# A minibinder against an exposed strand of NusA

An exposed β-strand poses an awkward chemical problem. Its backbone groups are already satisfied by water, so a binder has to replace those hydrogen bonds in register while accommodating the greasy and charged side chains nearby. Here the strand lay beside a short helix in the probable transcription termination protein NusA from Thermoplasma acidophilum.

Target sequence: MEMNEITVDNETMAHIAIFEKIARIELMECVENEDMILFVVGEHKMAEMFRKNKEVISQLKEKINKHILVAEVSRDLLTFVRNIFFRYGVNEIQISWKNNRTDIVVGVKPEEIGKVIGKEGKNIKLFKDAVSRYFNVNSISVKQ

Starting minibinder, 64 residues: MLKLGLSIEEIKAEVKELYPDSFGEFDVEDGSVPISDNIKLSFDQEEDENGEERLVRIRFEKLN

Backbone model:
């Protein structure tokens, strides 16, 4: 899996530095909005990260005042989507290919739907943007 | 990789690569495979121009 480049502003650069210091692994991608930050790590790096420091998530929360997610990249679209939505108790994923468009629908725990969508859809758009760095995806939506 | 247009045999091969220790066997008639005691993958196919069944949708379901 190759990543074209990381596009960052100054705030995101600081968050990347914090992550890499605490987790002791190099990021593949970092995307954020005002409420949430998603750190994308390389294949097999989730296990390595937690083996090195079991307190990674709690330590990140002490430094970054946002909802923090860490997801492992995968060359398989279904696997990458499972990795992203794991924390929300994902219980259903549909990936449909029609008219040269890939459309993804995820089902999560009812109490997590609002957080997954976010105010004005900002969070579900963030998830789509992250997946779109690696796959040609038309839409990601949440089953309600 | 699971992707648009795979044949049933290609789907079986990709599932075996992704889930080498899957819980159950691939059910060719139903187009599904249990990958753990409570997770099932289902694969929907449509005929192409030549009458061959090709993958067009994957469904992942966590069963209670």
């Amino acid at each position: 899996m190759e990543m074209n480049e990381i596009t960052v502003d100054n705030e995101t650069m600081a968050h990347i530095a914090i992550f890499e210091k605490i987790a002791r692994i190099e990021l593949m991608e970092c995307v954020e909005n005002e409420d949430m930050i998603l750190f994308v790590v390389g294949e097999h790096k989730m296990a390595e990260m937690f083996r090195k420091n079991k307190e990674v998530i709690s330590q990140l929360k002490e430094k970054i005042n946002k909802h923090i997610l860490v997801a492992e990249v995968s060359r398989d679209l279904l696997t990458f989507v499972r990795n992203i939505f794991f924390r929300y108790g994902v219980n259903e994923i549909q990936i449909s290919w029609k008219n040269n468009r890939t459309d993804i629908v995820v089902g999560v725990k009812p109490e997590e739907i609002g957080k997954v969508i976010g105010k004005e859809g900002k969070n579900i758009k963030l998830f789509k943007d992250a997946v779109s760095r690696y796959f040609n995806v038309n839409s990601i939506s949440v089953k309600q | 990789m699971l992707k648009l247009g795979l044949s049933i045999e290609e789907i079986k091969a990709e599932v075996k690569e992704l889930y080498p220790d899957s819980f159950g066997e691939f059910d060719v008639e139903d187009g599904s495979v249990p990958i753990s005691d409570n997770i099932k993958l289902s694969f929907d196919q449509e005929e192409d121009e030549n009458g061959e069944e090709r993958l067009v949708r994957i469904r992942f379901e966590k069963l209670n």

Every structure and binding verdict here came from computation, not experiment.

In the starting model, the binder's third strand paired with the target's strand, with binder Val56, Ile58, Phe60 and Lys62 making backbone hydrogen bonds to target Trp97, Ile95, Ile93 and Asn91, respectively. The binder's N-terminus and first helix met a target loop carrying Arg75 and Asp76. Each mutant was made from the running best, initially this design, and compared with it.

## The loop around target Asp76

With leucine 18 changed to tyrosine, predicted binding fell sharply. This residue in the binder's first helix lay against target Asp76 before and after, but binder Leu2 lost its backbone hydrogen bond to that aspartate. Binder Glu61 also approached the like charge of target Glu92. The larger ring may have shifted the fit, at a cost that new contacts with target Lys98 did not repay.

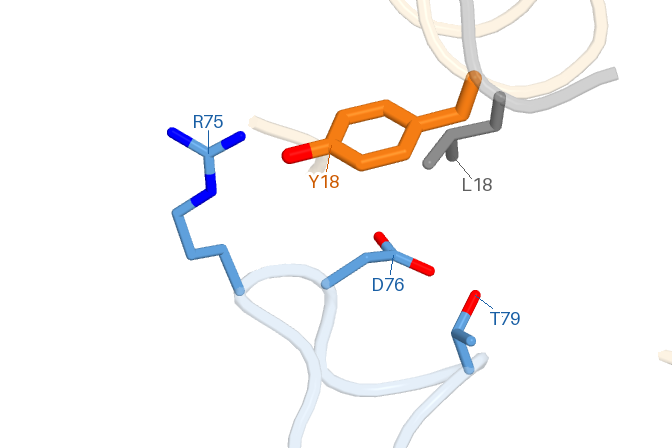
Leucine 18 to tyrosine, with the old side chain gray, the new one orange, and target Arg75, Asp76 and Thr79 blue. Each close-up shows one of several predicted models, with close polar atoms joined by dashes; the discussion ignores those that don't recur across predictions.

Owing to methionine 1 to tyrosine together with leucine 18 to tyrosine, the modelled complex weakened. Binder Tyr1 kept methionine's contact with target Arg75 and added Asp76, while Tyr18 now hydrogen-bonded to target Ser74 and Thr79. Binder Leu41, however, left target Leu78. The setback was smaller than with Tyr18 alone, but the extra polar bonds brought no net gain, perhaps because they merely replaced bonds to water.

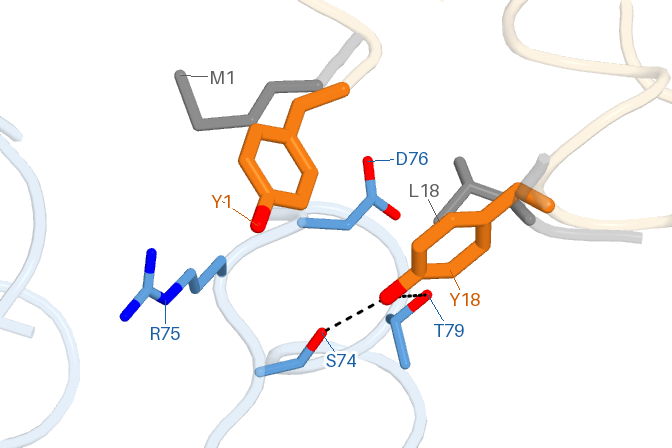
Methionine 1 and leucine 18, each changed to tyrosine, with target Ser74, Arg75, Asp76 and Thr79.

## Along the paired strands

For the leucine 55 to phenylalanine mutant, binding was predicted to deteriorate severely. Leu55, on the binder's third strand, had rested on target Trp97, and with phenylalanine there the binder could not be placed reliably. A rigid ring may have been too bulky, though there was no trustworthy geometry to show it.

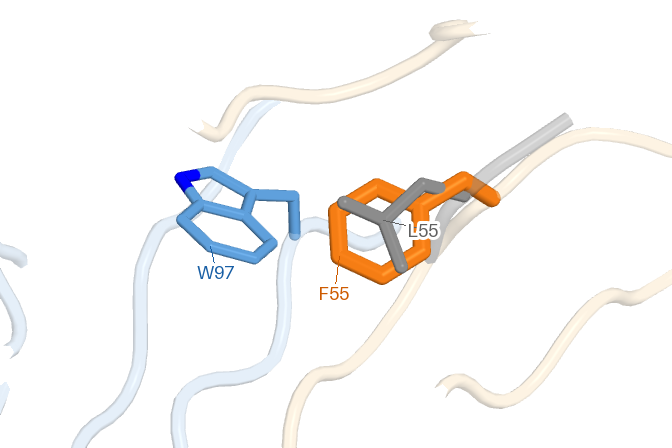
Leucine 55 to phenylalanine, with target Trp97.

The complex bearing tyrosine 19 to methionine and lysine 62 to glutamine was expected to be far looser than with the running best. Binder Tyr19, in a loop, had hydrogen-bonded to target Arg82, and Lys62 had lain against Asn91 at one end of the strand pairing. No convincing arrangement emerged for the mutant. Methionine lacks tyrosine's hydroxyl, but the two mutations' effects could not be separated.

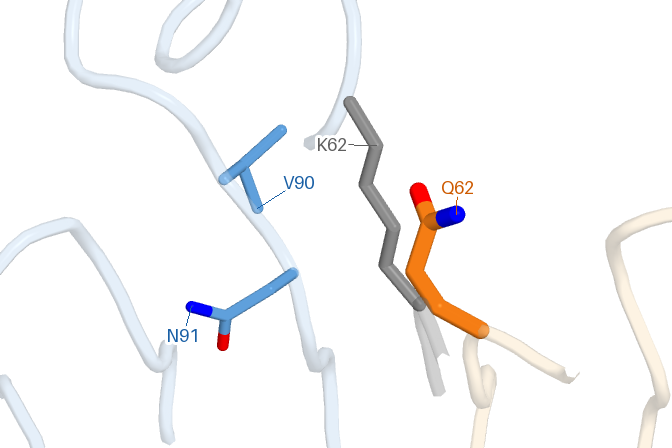
Lysine 62 to glutamine, with target Val90 and Asn91.

With tyrosine 19 to asparagine and lysine 62 to threonine in place, computed binding again dropped steeply, and the binder's position was again uncertain. These short polar side chains may have lacked the reach to meet target Arg82 and Asn91. Together, the two double mutants suggested that at least one of the original residues mattered.

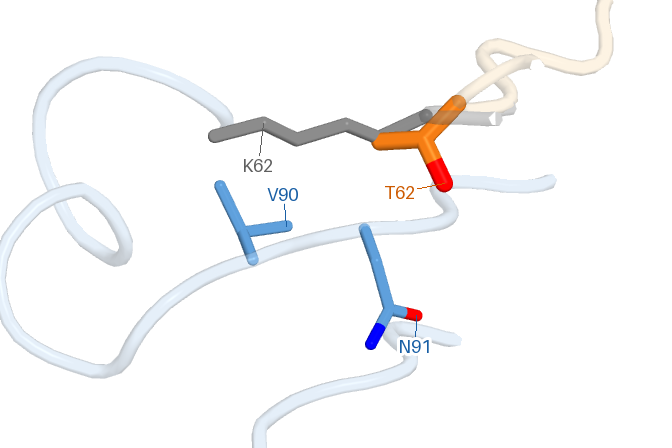
Lysine 62 to threonine, with target Val90 and Asn91.

After phenylalanine 60 to tyrosine, the modelled complex held about as well as before. Binder Phe60 had touched target Leu78, Arg82, Asn91, Glu92 and Ile93, spanning helix and strand. Tyrosine kept the backbone bond and all this packing except with Asn91, and it added a hydrogen bond to Arg82, while binder Glu46 gained a salt bridge to target Lys98. The shared aromatic ring seemed to do most of the work. The starting design remained the running best.

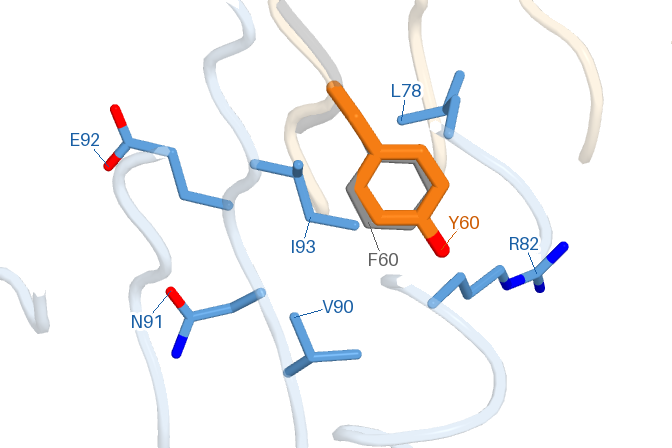
Phenylalanine 60 to tyrosine, with target Leu78, Arg82 and Val90 through Ile93.

## Target Trp97 and the binder's periphery

For the leucine 4 to glutamate mutant, predicted binding improved. Both side chains, in the binder's N-terminal loop, leaned on target Trp97, so the contacts did not explain the gain. Possibly glutamate's methylenes covered the ring while its carboxylate suited the surrounding water. Glu4 was carried forward in the new running best.

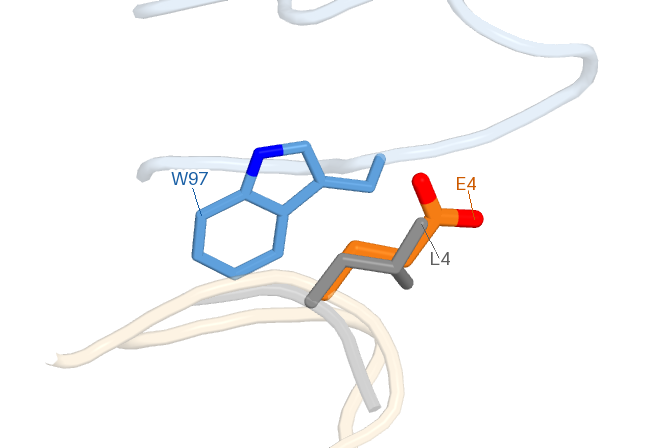
Leucine 4 to glutamate, with target Trp97.

The binder bearing isoleucine 8 to alanine and glutamate 46 to alanine was predicted to form a looser complex than the running best. Neither position, in the first helix and second strand respectively, touched the target consistently before or after, yet binder Leu41 lost contact with target Leu78. Trimming these side chains may have removed internal support for the binding face.

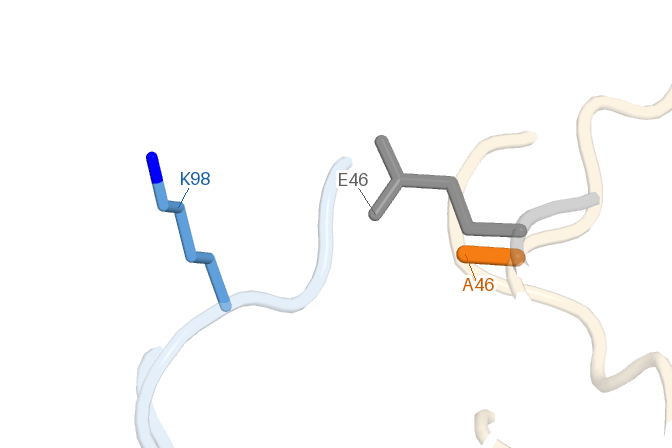
Glutamate 46 to alanine, with target Lys98.

With valine 28 to alanine and proline 34 to leucine in place, computed binding rose. Binder position 28 lay in a loop and 34 in the first strand, and neither made lasting contact with the target in either version. Replacing proline restores a backbone NH and could favor a more regular strand, but that was conjecture, and neither mutation was tried alone. Both joined Glu4 in the running best.

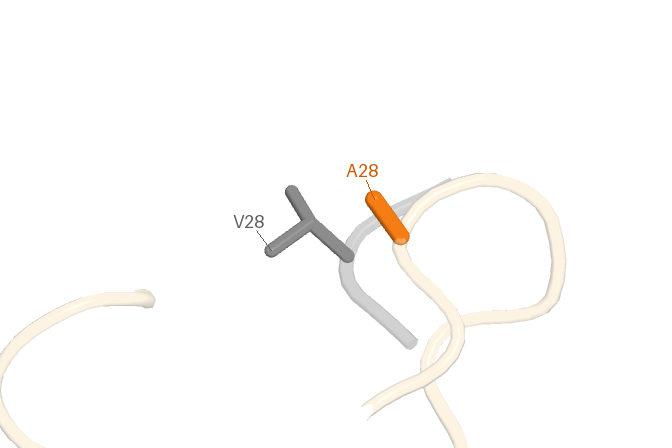
Valine 28 to alanine, with no target residue near enough to draw.

## Around target Leu78 and Trp97

Owing to alanine 13 to lysine and isoleucine 58 to phenylalanine, the modelled complex weakened greatly. Position 13, in the binder's helix, had no persistent target contact either way. Phe58 kept isoleucine's backbone bond to target Ile95 and its packing on Trp97, and it also pressed on Leu78 and Ile95. Meanwhile, binder Met1, Leu2 and Leu41 lost their contacts with target Arg75, Asp76 and Leu78. The ring may have propped the surfaces apart, although Lys13 could have contributed.

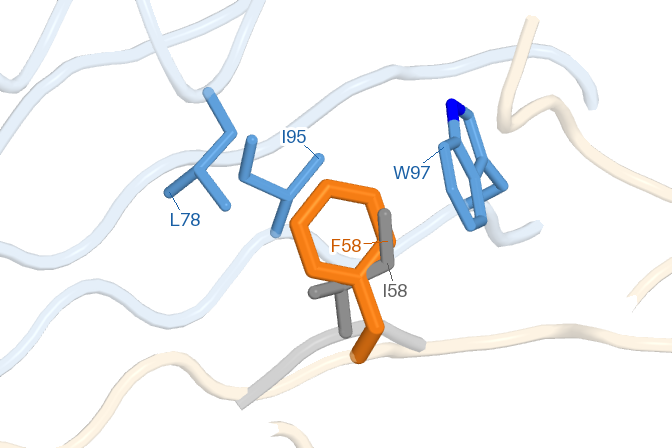
Isoleucine 58 to phenylalanine, with target Leu78, Ile95 and Trp97.

For the glutamate 4 to proline mutant, predicted binding persisted essentially unchanged. Proline still touched target Trp97, although binder Arg57 lost a hydrogen bond to target Ser96. Since an uncharged residue did about as well, negative charge was probably not essential to the earlier gain over leucine. Glu4 stayed.

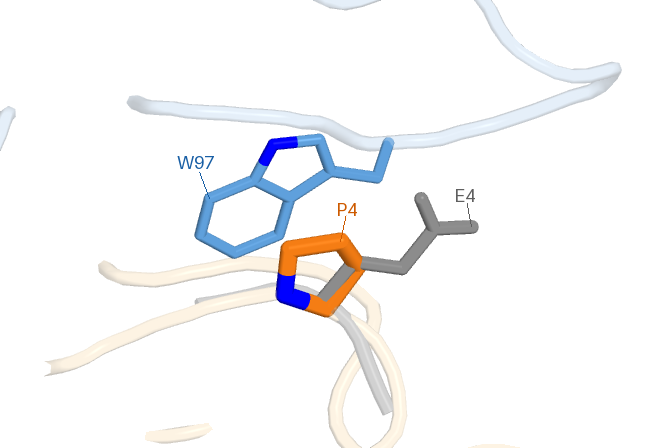
Glutamate 4 to proline, with target Trp97.

The complex carrying isoleucine 35 to threonine and aspartate 48 to asparagine was expected to be looser than with the running best. Ile35, in the binder's first strand, had grazed target Arg82, whereas Thr35 made no steady contact, nor did either residue at position 48 in the second strand. Binder Glu17 and Tyr19 took over target Arg75 and Asp76 from Met1 and Leu2, and Leu41 left target Leu78. The new salt bridge and hydrogen bond apparently did not compensate.

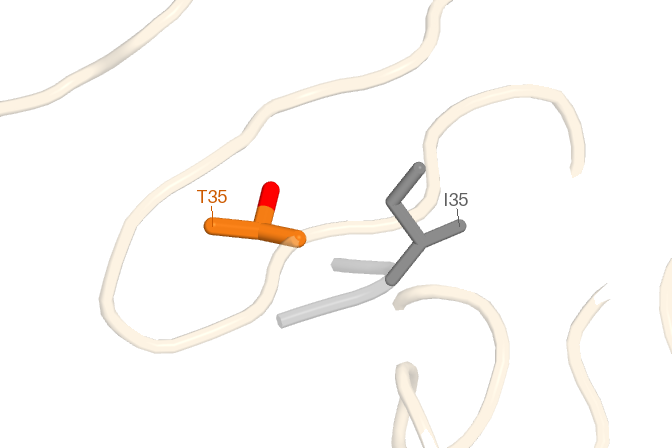
Isoleucine 35 to threonine, with the old binder overlaid on the new pose and no target residue near enough to draw.

## The middle of the binder's third strand

With isoleucine 58 to methionine and arginine 59 to isoleucine in place, computed binding fell a long way. Binder Ile59 settled against target Gln94, which arginine had only brushed. Met58 kept the backbone bond and the Trp97 contact while reaching target Leu78 and Ile95, and binder Met1, Leu2 and Leu41 lost their contacts just as with Phe58. That repetition suggested that a longer side chain at 58 disturbed the fit, though neither mutant isolated it.

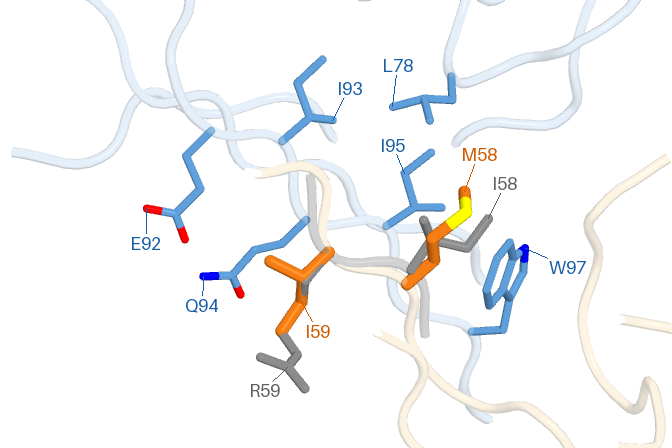
Isoleucine 58 to methionine and arginine 59 to isoleucine, with target Leu78, Glu92 through Ile95, and Trp97.

Owing to isoleucine 39 to glutamine and arginine 57 to phenylalanine, the modelled complex weakened severely, and the binder adopted a different pose. Ile39, in its second strand, had scarcely reached target Arg82, but Gln39 hydrogen-bonded to both Thr79 and Arg82. Binder Arg57 had bonded to target Ser96, whereas Phe57 lay on Asn83 and Phe86. The new contacts thus seemed to belong to a poorer docking arrangement.

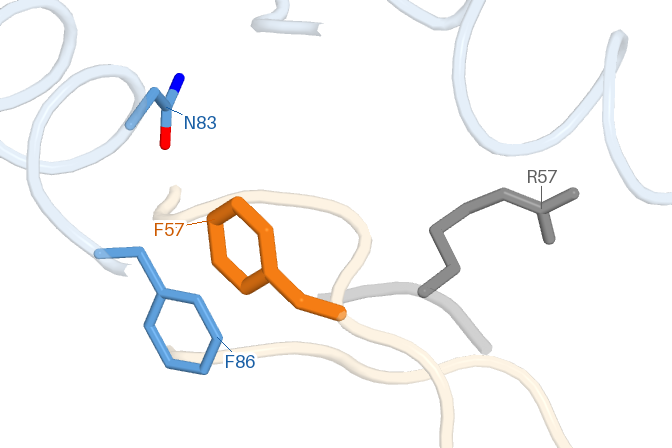
Arginine 57 to phenylalanine, with target Asn83 and Phe86 and the old binder overlaid on the new pose.

For the mutant combining methionine 1 to glutamine with arginine 57 to phenylalanine, predicted binding improved slightly. Binder Gln1 touched target Arg75 as methionine had. This time Phe57 lay along target Gln94, Ile95 and Ser96, giving up arginine's hydrogen bond but removing a positive charge near target Lys98. Binder Val56 gained contact with that lysine and Arg59 formed a salt bridge with target Glu92, while Phe60 lost touch with Asn91. Broader packing and less repulsion may have helped, but neither mutation could take sole credit. Phe57 was at least compatible with the original pose, which cast suspicion on Gln39 in the preceding mutant. Gln1 and Phe57 were both kept.

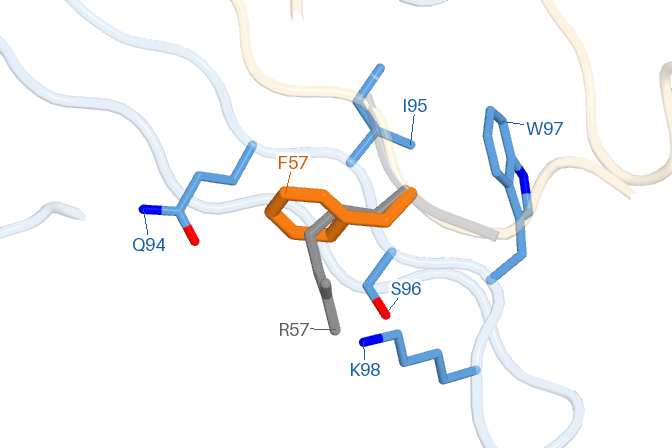
Arginine 57 to phenylalanine, with target Gln94 through Lys98.

## The whole interface

The overall best design carried Gln1, Glu4, Ala28, Leu34 and Phe57. Its interface was confidently modelled, and it was predicted to bind far better than the start.

Final sequence: QLKEGLSIEEIKAEVKELYPDSFGEFDAEDGSVLISDNIKLSFDQEEDENGEERLVFIRFEKLN

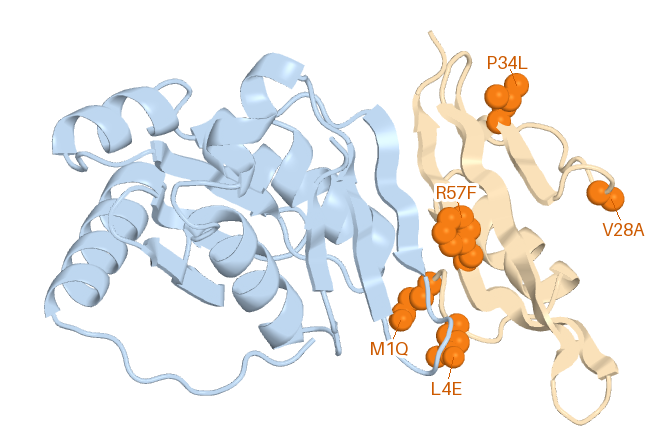
The final complex, with the target pale blue, the binder pale orange, and side chains that differ from the start as orange spheres.

The predictions favored a binder strand paired with the target through the backbone at positions 56, 58, 60 and 62. Along it they preferred leucine at 55 and isoleucine at 58 against target Trp97, and accepted either phenylalanine or tyrosine at 60 between the target's helix and strand. The best design also laid Phe57 along the target strand and set Arg59 opposite target Glu92. At the margin, glutamate or proline suited position 4, leucine suited 18, and the Ala28 and Leu34 pair helped without steady contact.

The models argued against aromatic rings at 18 and 55 and against replacing Tyr19 and Lys62 together. Less certainly, since these came in double mutants, they disfavored longer side chains at 58 and small or polar replacements for the isoleucines at 8, 35 and 39. Extra local contacts were a poor guide, and every mutant reported to lose the backbone bond from binder Leu2 to target Asp76 was predicted to bind more weakly, whatever it gained.